Researcher: The target is a DUF3800 domain-containing protein from Eubacteriales.

Target sequence: MAFELYCHKFCGIVKQESVLDSIFESKKTKQRYLDYVYKISVKRAFEQLILNKQIIPNEIENIYFFVDEHTTATNGRYELREGIEQELKHGTHNFEYNAYYPPIFPNVRSIDMKFCNSESTLLVRAADIVANRVFYLQRNDLIKLNAINDINLIYFP

Starting minibinder: MKELHVALGARRKGKDEPGSDDPTVAIAMFIIRDEEALERFLALVEEYMDLSPEDVFRALLSLYSDN

Folding the sequences together gives this model.
């Protein structure tokens, strides 16, 4: 069985040197930017899979998110869930282009999100391990990071 | 009927080292397309969880890059 066909790995990387310092001066604006990064990472990953015909969006009925409890700080959990649900299930409006973007998954019935302790949830722990290693490689060995073929990298800004 | 399982993990730079440079944030995401794939992924992770985080990272990647 070709496991790569059924398990897809993406890593979003924020290059802080490319982001305005003022965003990172405040805990509140930094958290807003990181929530945007999480949301857009999810959106772009699904868009890539759909474009490559690895997911047929009309066939997806349920999506289950397992999120490390340290991924979003504190009271941002509701906003993260609602933002992702808006992109995937309900559609969004881009006021800059005055355009409506339909939902990515038009037949999805439920989007469930659990915030999990990585010590007790294997799926989340695996995601944390990859995030930590990619973080290290981005800082310390970019050549090695870019040589890894099994992870799709998404850069921010 | 299809289900997607999505795992999100993140690494935010702490102030772990004096003189540490710019904090780089990394978010890892796995999108797993069906229950059989989820079961295989979890079995793989569990098999390697007694190893160092580096060995787990290599195992998760090397099993798919050799194809």
């Amino acid at each position: 069985m070709a496991f790569e066909l059924y398990c897809h790995k993406f890593c979003g990387i924020v290059k802080q040197e490319s982001v305005l310092d003022s965003i990172f001066e405040s805990k509140k604006t930094k958290q807003r930017y990181l929530d945007y990064v999480y949301k857009i990472s999810v959106k772009r990953a699904f868009e890539q899979l759909i474009l490559n015909k690895q997911i047929i969006p009309n066939e997806i009925e349920n999506i289950y998110f397992f999120v490390d409890e340290h991924t979003t700080a504190t009271n941002g959990r509701y906003e993260l869930r609602e933002g992702i649900e808006q992109e995937l299930k309900h559609g969004t409006h881009n006021f800059e282009y005055n355009a409506y973007y339909p939902p990515i998954f038009p037949n999805v019935r439920s989007i469930d999100m659990k915030f999990c302790n990585s010590e007790s949830t294997l799926l989340v722990r695996a995601a944390d391990i990859v995030a930590n290693r990619v973080f290290y490689l981005q800082r310390n060995d970019l050549i090695k990071l870019n040589a890894i073929n099994d992870i799709n990298l998404i850069y921010f800004p | 009927m299809k289900e997607l399982h999505v795992a999100l993990g993140a690494r935010r730079k702490g102030k772990d080292e004096p003189g540490s440079d710019d904090p780089t944030v990394a978010i890892a995401m796995f999108i797993i397309r069906d229950e059989e794939a989820l079961e295989r992924f979890l079995a793989l992770v569990e098999e390697y969880m007694d190893l160092s985080p580096e060995d787990v990272f290599r195992a998760l990647l090397s099993l798919y890059s050799d194809n």

Modeller: All structures and effects on binding here are a model's predictions, plausible estimates rather than measurements.

Researcher: What happens when binder tyrosine 64 goes to phenylalanine?

Modeller: Predicted binding is unchanged, so the starting design remains the reference. Tyr64, in a loop, rests against target Phe3 and Lys9. Phenylalanine keeps only Lys9, suggesting the hydroxyl and the Phe3 contact are dispensable.

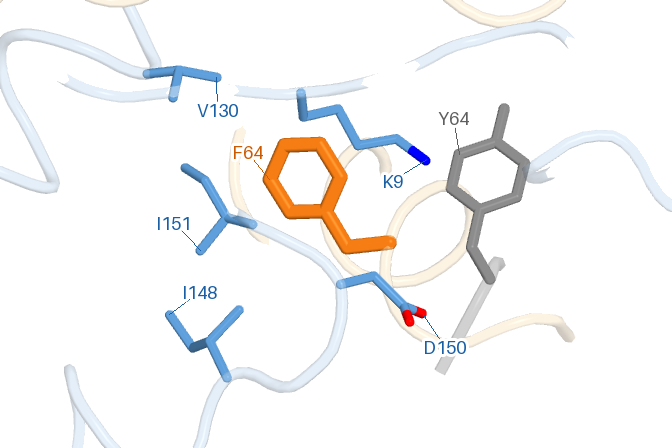
Tyrosine 64 to phenylalanine near target Lys9, with the old side chain gray, the new orange and target residues blue. Only one of the repeated predictions is pictured each time, with dashes for its possible hydrogen bonds; the discussion ignores those that don't recur across predictions.

Researcher: And tyrosine 64 to valine?

Modeller: It ranks about level. Valine loses both partners and only grazes target Glu4, so the ring itself seems unnecessary.

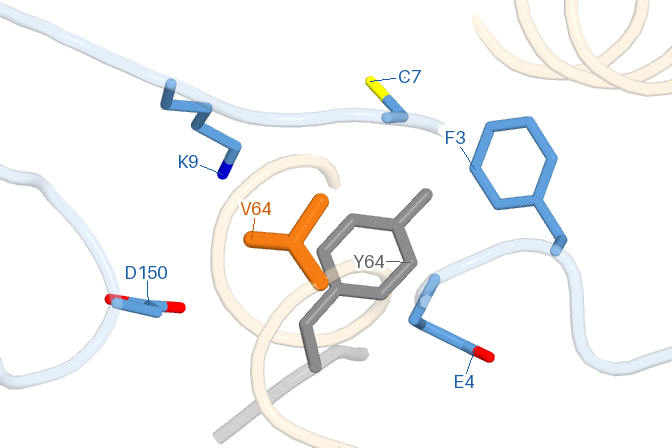
Tyrosine 64 to valine near target Phe3, Glu4 and Lys9.

Researcher: How about alanine 26 to glutamate, glutamate 46 to alanine, leucine 61 to aspartate and tyrosine 64 to leucine?

Modeller: That ranks lower. Position 26 loses target Phe135, 46 nearly loses Leu122, and 61 gives up packing on Lys9, Ile148 and Asp150. Leu64 meets target Lys9 and Val130. Replacing nonpolar contacts with charges may be costly, but no swap is isolated.

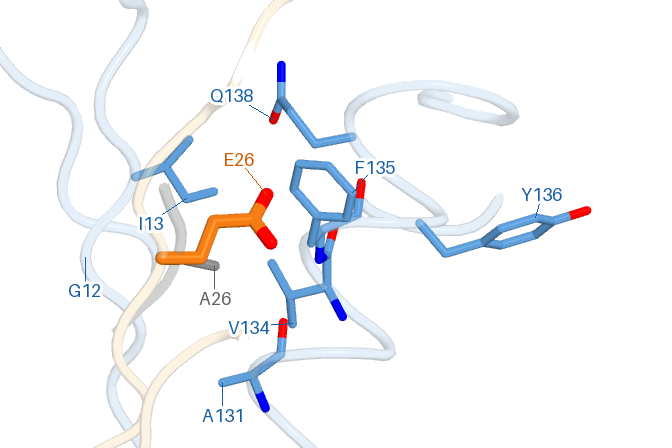
Alanine 26 to glutamate near target Gly12 and Phe135.

Researcher: Arginine 11 to leucine, on the binder's first strand?

Modeller: Predicted binding holds steady. Leucine loses target Ala131 and the hydrogen bond to Asn132, but still lies against Asn132 and Phe135. Nonpolar contact apparently suffices.

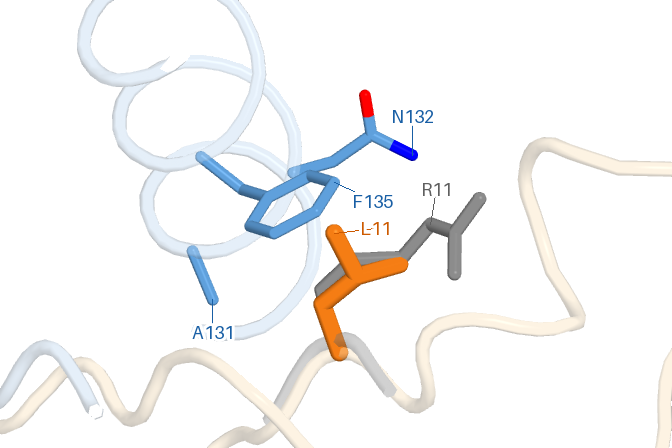
Arginine 11 to leucine beside target Ala131, Asn132 and Phe135.

Researcher: Leucine 4 to phenylalanine, valine 6 to leucine, threonine 24 to alanine and alanine 26 to glutamate?

Modeller: This design is predicted to bind more weakly. The first strand stays paired, and Leu6 adds target Phe46, but Phe4 loses Ile63 and Phe105. Ala24 gives up packing on target Phe135 and Gln138, while Glu26 brings a charge against Ile13, Val134 and Phe135. Any of these could contribute.

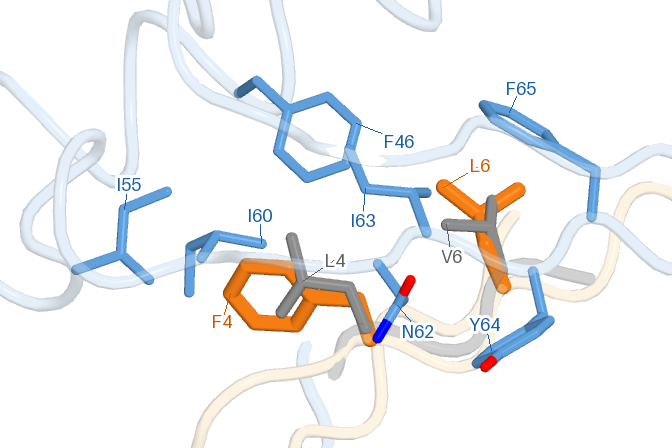
Leucine 4 to phenylalanine and valine 6 to leucine near target Phe46, Ile63 and Phe65.

Researcher: Proline 23 to leucine, alanine 26 to methionine, arginine 33 to leucine and leucine 61 to glutamine?

Modeller: Predicted binding is reduced. Leu23 trades target Gln16 for Phe135, and Met26 adds nonpolar contacts. However, Leu33 cannot make arginine's hydrogen bonds to the backbone of target Leu5 and Gln54, and Gln61 only brushes Ile148 and Asn149. Those losses may outweigh the gains.

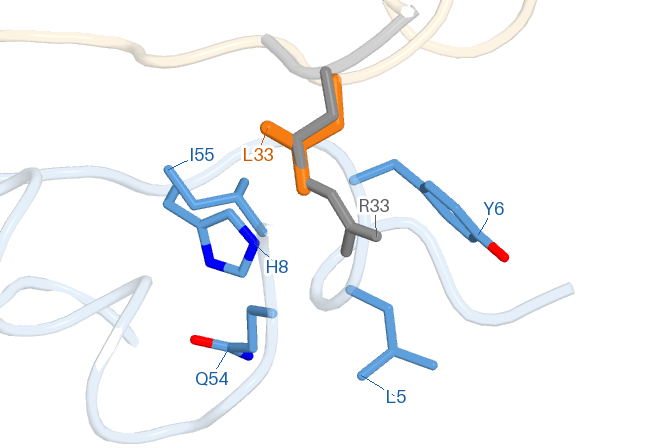
Arginine 33 to leucine near target Leu5, Tyr6 and Gln54.

Researcher: Glutamate 46 to lysine, in the binder's first helix?

Modeller: The ranking stays about the same. Both residues lean on target Leu122, presumably through their carbon stems, so the sign of the charge seems unimportant.

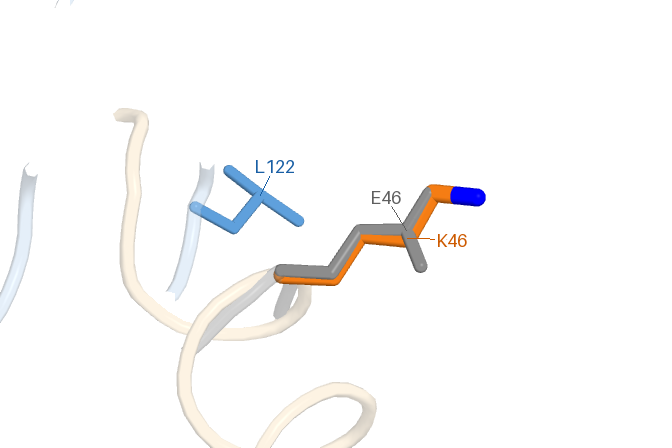
Glutamate 46 to lysine beside target Leu122.

Researcher: Lysine 2 to arginine, isoleucine 27 to glutamate, isoleucine 32 to lysine and arginine 33 to isoleucine?

Modeller: They rank lower together. Arg2 gains a salt bridge with target Glu61, and Glu27 loses Val37 but hydrogen-bonds to Ser41. Lys32 takes over Arg33's partners, target Tyr6, His8 and Gln54, while Ile33 turns to Cys7 and Leu123. The end of the second strand seems to shift, perhaps at a cost the new polar bonds cannot repay.

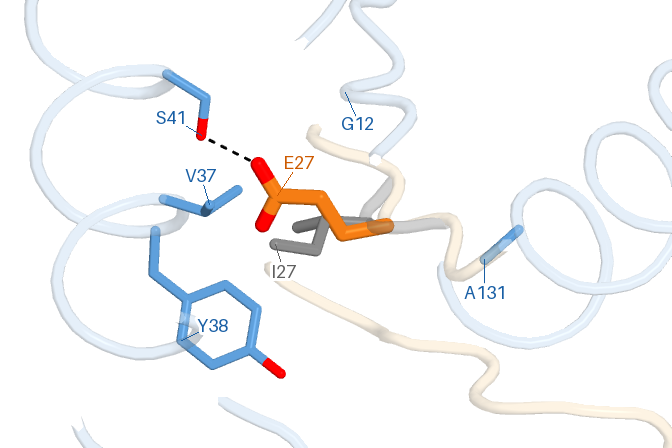
Isoleucine 27 to glutamate near target Val37, Tyr38 and Ser41.

Researcher: Isoleucine 31 to threonine, on that same strand?

Modeller: Predicted binding is essentially unchanged. Threonine loses target Phe10 and Phe46 but keeps Leu49 and the backbone bond to His8. Binder Val6 now reaches target Phe46, possibly compensating.

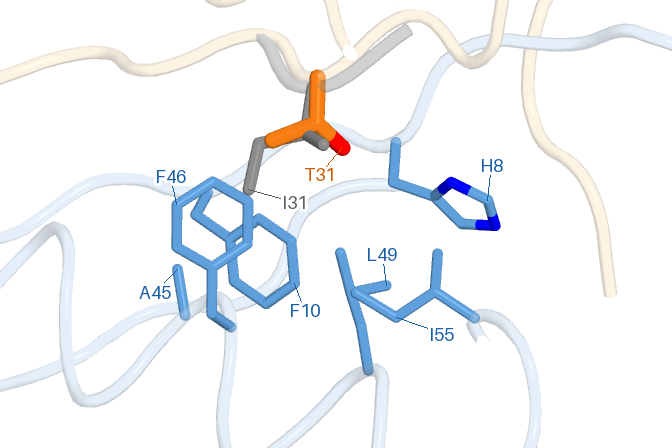
Isoleucine 31 to threonine near target Phe10, Phe46 and Leu49.

Researcher: Aspartate 21 to lysine?

Modeller: It ranks alongside the reference. This loop position has no stable partner, and lysine merely skims the target's Glu17 and Asp21, probably too loosely for the opposite charges to matter.

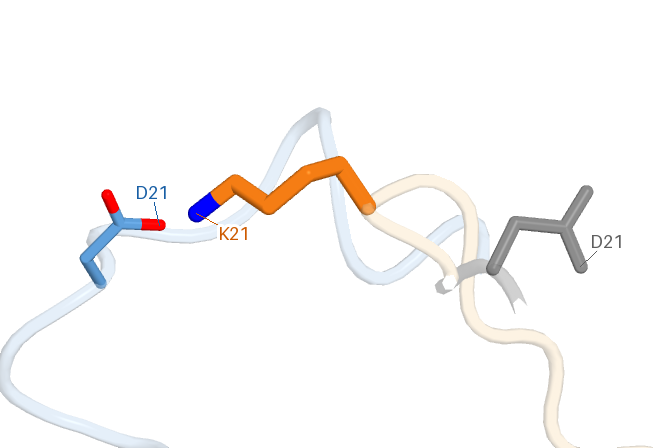
Binder aspartate 21 to lysine near the target's own Asp21.

Researcher: Phenylalanine 57 to glutamine, in the second helix?

Modeller: Predicted binding is reduced. Phe57 covers target Val130, Arg133, Leu137 and Ile148, whereas glutamine holds no lasting contact. The first helix also loses contacts with target Leu122 and Leu123, so the ring may help seat both helices.

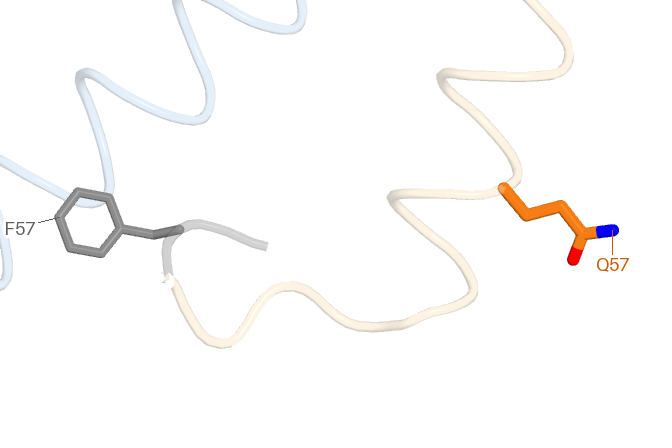
Phenylalanine 57 to glutamine, with no target residue close enough to draw.

Researcher: Valine 6 to tryptophan?

Modeller: That is predicted to bind more weakly. Tryptophan keeps target Phe65 and adds Val42, Ala45 and Phe46, but binder Leu4, Leu8 and Met29 lose target Phe105, Val42 and Ala45, respectively. The large ring seems to crowd out its neighbours.

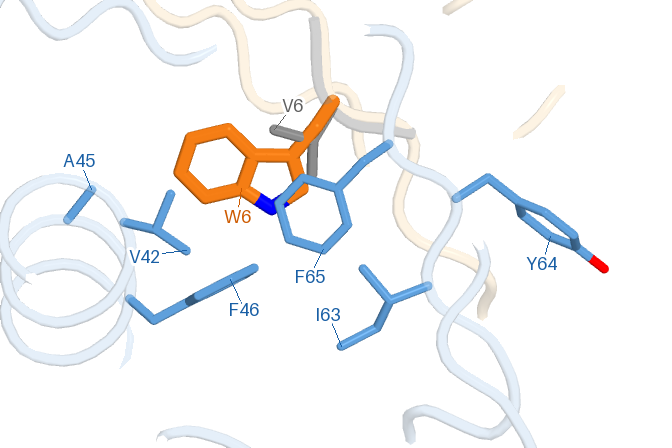
Valine 6 to tryptophan among target Val42, Ala45, Phe46 and Phe65.

Researcher: Tyrosine 64 to glutamine?

Modeller: It ranks higher and becomes the reference. Glutamine leaves target Phe3 and Lys9 without finding a steady partner, so its own contacts don't explain the gain. Elsewhere, binder Val6 reaches target Phe46, and binder Arg12 hydrogen-bonds to Tyr38 and the Thr71 backbone. A polar residue may simply suit this loop better than the more hydrophobic ones.

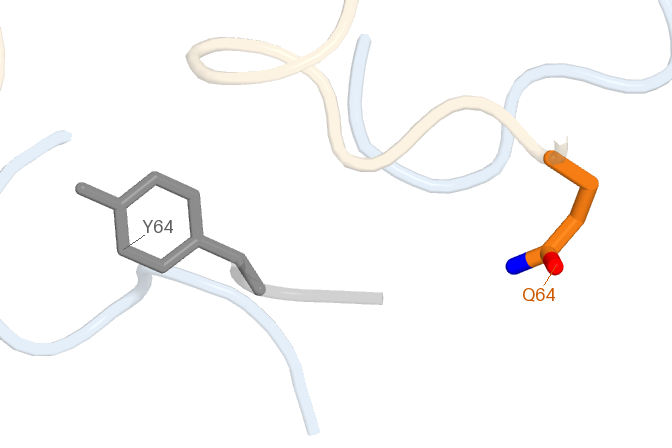
Tyrosine 64 to glutamine, with no target residue close enough to draw.

Researcher: With Gln64 in place, histidine 5 to methionine, leucine 8 to glutamate, proline 18 to leucine and phenylalanine 30 to aspartate?

Modeller: This ranks far lower, and the binder has no reliable placement. In the reference, Pro18 has no steady contact and His5 lies on target Tyr64 and Phe66. Leu8 meets target Val42 and Val67, and Phe30 covers Lys9, Ala126, Ala127 and Val130. Burying acids at these last sites is the likeliest cause, though unproven.

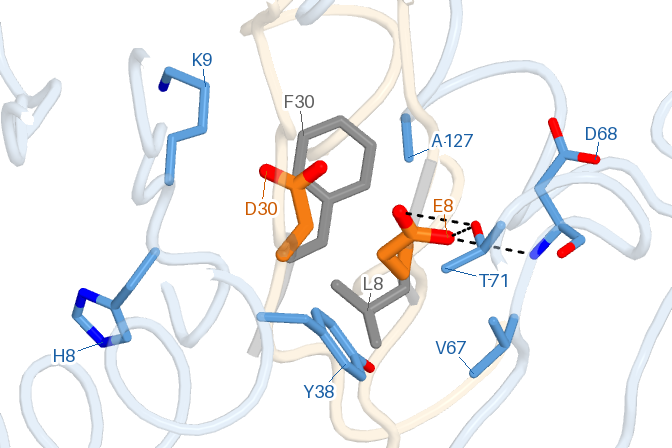
Leucine 8 to glutamate and phenylalanine 30 to aspartate near target Lys9, Val67 and Ala127.

Researcher: Alanine 28 to isoleucine, phenylalanine 41 to asparagine, leucine 42 to valine and leucine 61 to lysine?

Modeller: Predicted binding is greatly reduced. Ile28 adds target Cys11, but Asn41 loses Tyr6, Leu123 and Ala126, Val42 loses Leu123 and hardly reaches Leu122, and Lys61 leaves Lys9 and Ile148. Stripping nonpolar contacts from both helices probably hurts, and Ile28 may also be too bulky.

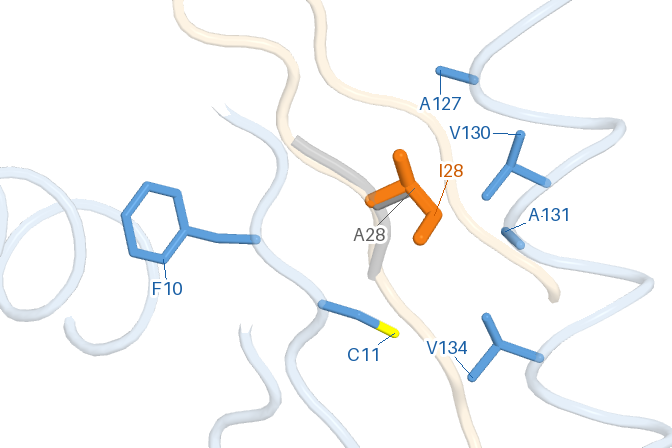
Alanine 28 to isoleucine near target Cys11, Ala127, Val130 and Ala131.

Researcher: Methionine 49 to glutamate?

Modeller: It ranks lower. Methionine lies along target Leu122, Arg125 and Ile129, while glutamate offers only a salt bridge to Arg125. That pairing apparently cannot replace the nonpolar cover.

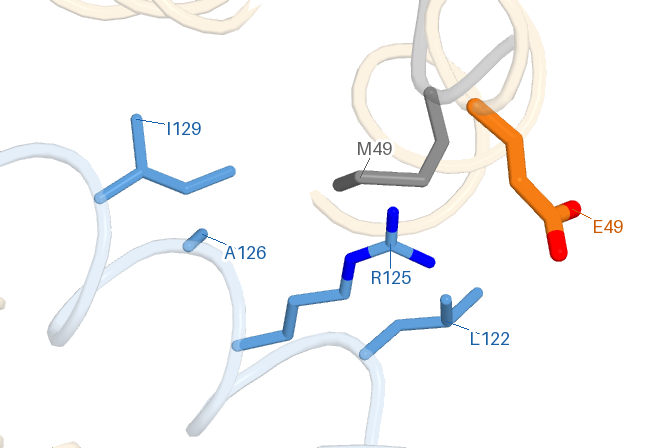
Methionine 49 to glutamate near target Leu122, Arg125 and Ile129.

Researcher: Methionine 29 to isoleucine?

Modeller: Predicted binding stays level. Isoleucine loses packing on target Phe10 and Ala45 but retains Ser41, Val42 and the backbone bond to Phe10. A shorter, strand-friendly hydrophobe seems adequate.

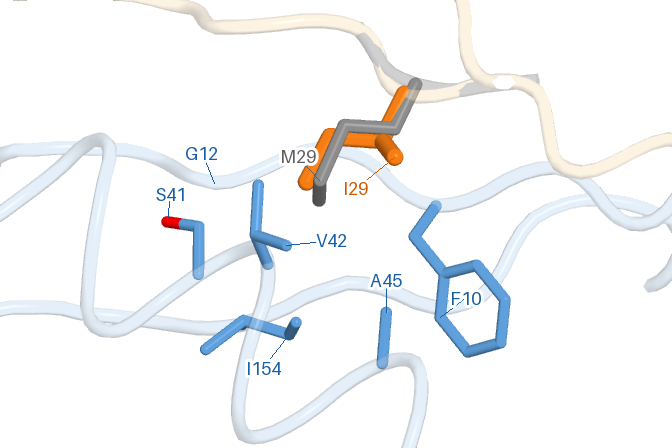
Methionine 29 to isoleucine near target Phe10, Ser41 and Val42.

Researcher: Glutamate 3 to aspartate, lysine 13 to glutamine, threonine 24 to aspartate and valine 56 to alanine?

Modeller: Predicted binding is improved, and this becomes the reference. Asp24 trades target Val14 and Phe24 for a salt bridge with Arg139 and a hydrogen bond to the Gln16 backbone. Gln13 loosens contact with target Phe135 but removes a positive charge near Arg139. Asp3 hydrogen-bonds to target Asn62 despite the like charge of nearby Glu61, and Ala56 keeps Ile129. Better charge matching is plausible, but the credit belongs to the set.

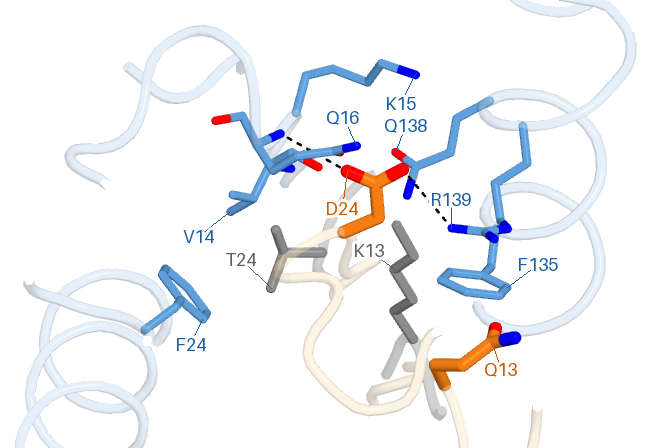
Threonine 24 to aspartate and lysine 13 to glutamine near target Gln16, Phe135 and Arg139.

Researcher: From there, proline 23 to leucine?

Modeller: It ranks about the same and is not kept. Leucine leaves target Gln16, retains Phe24 and adds Val19, Lys30, Tyr33 and Leu34, while binder Ala10 loses target Tyr38. The contacts don't show why the broader packing brings no gain.

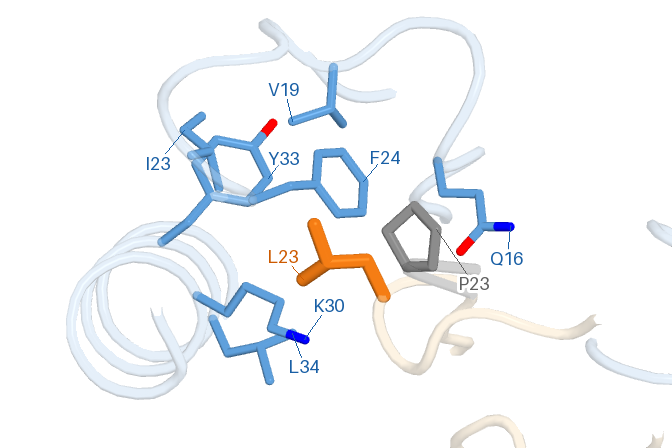
Proline 23 to leucine near target Val19, Phe24, Tyr33 and Leu34.

Researcher: Which design is best overall?

Modeller: The one carrying Asp3, Gln13, Asp24, Ala56 and Gln64. It ranks far higher than the start, with a confidently predicted interface.

Its sequence: MKDLHVALGARRQGKDEPGSDDPDVAIAMFIIRDEEALERFLALVEEYMDLSPEDAFRALLSLQSDN

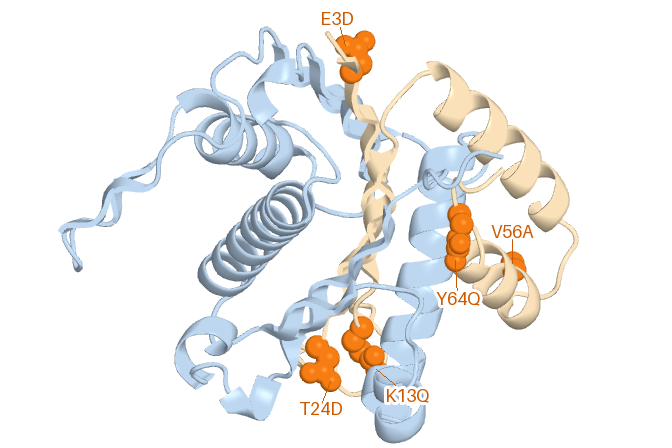
The final complex, with the target pale blue, the binder pale orange and changed side chains as orange spheres.

Researcher: What does this target want from a binder?

Modeller: The predictions favor two strands paired with the target's backbone, binder 2 to 8 along target 59 to 68, and binder 25 to 31 along target 14 to 8. Binder Leu4, Val6, Leu8, Ile27 and Met29 supply medium-sized nonpolar side chains, with some latitude at 29 and 31. Phe30 and the helical Phe41, Leu42, Met49 and Phe57 cover the target helix from Leu122 to Val134, and Leu61 meets Ile148. Met49 and Phe57 have the most direct support, each tested alone.

Around the rim, the predictions favor polar residues, including glutamine at binder 64 and, less certainly, aspartate at 24 facing target Arg139. Binder 11, 21, 23 and 46 tolerate change. They disfavor tryptophan at 6, glutamate at 49 and glutamine at 57. Combined swaps also caution against acids at 8, 26, 27 and 30, losing Arg33, and polar replacements for Phe41 or Leu61.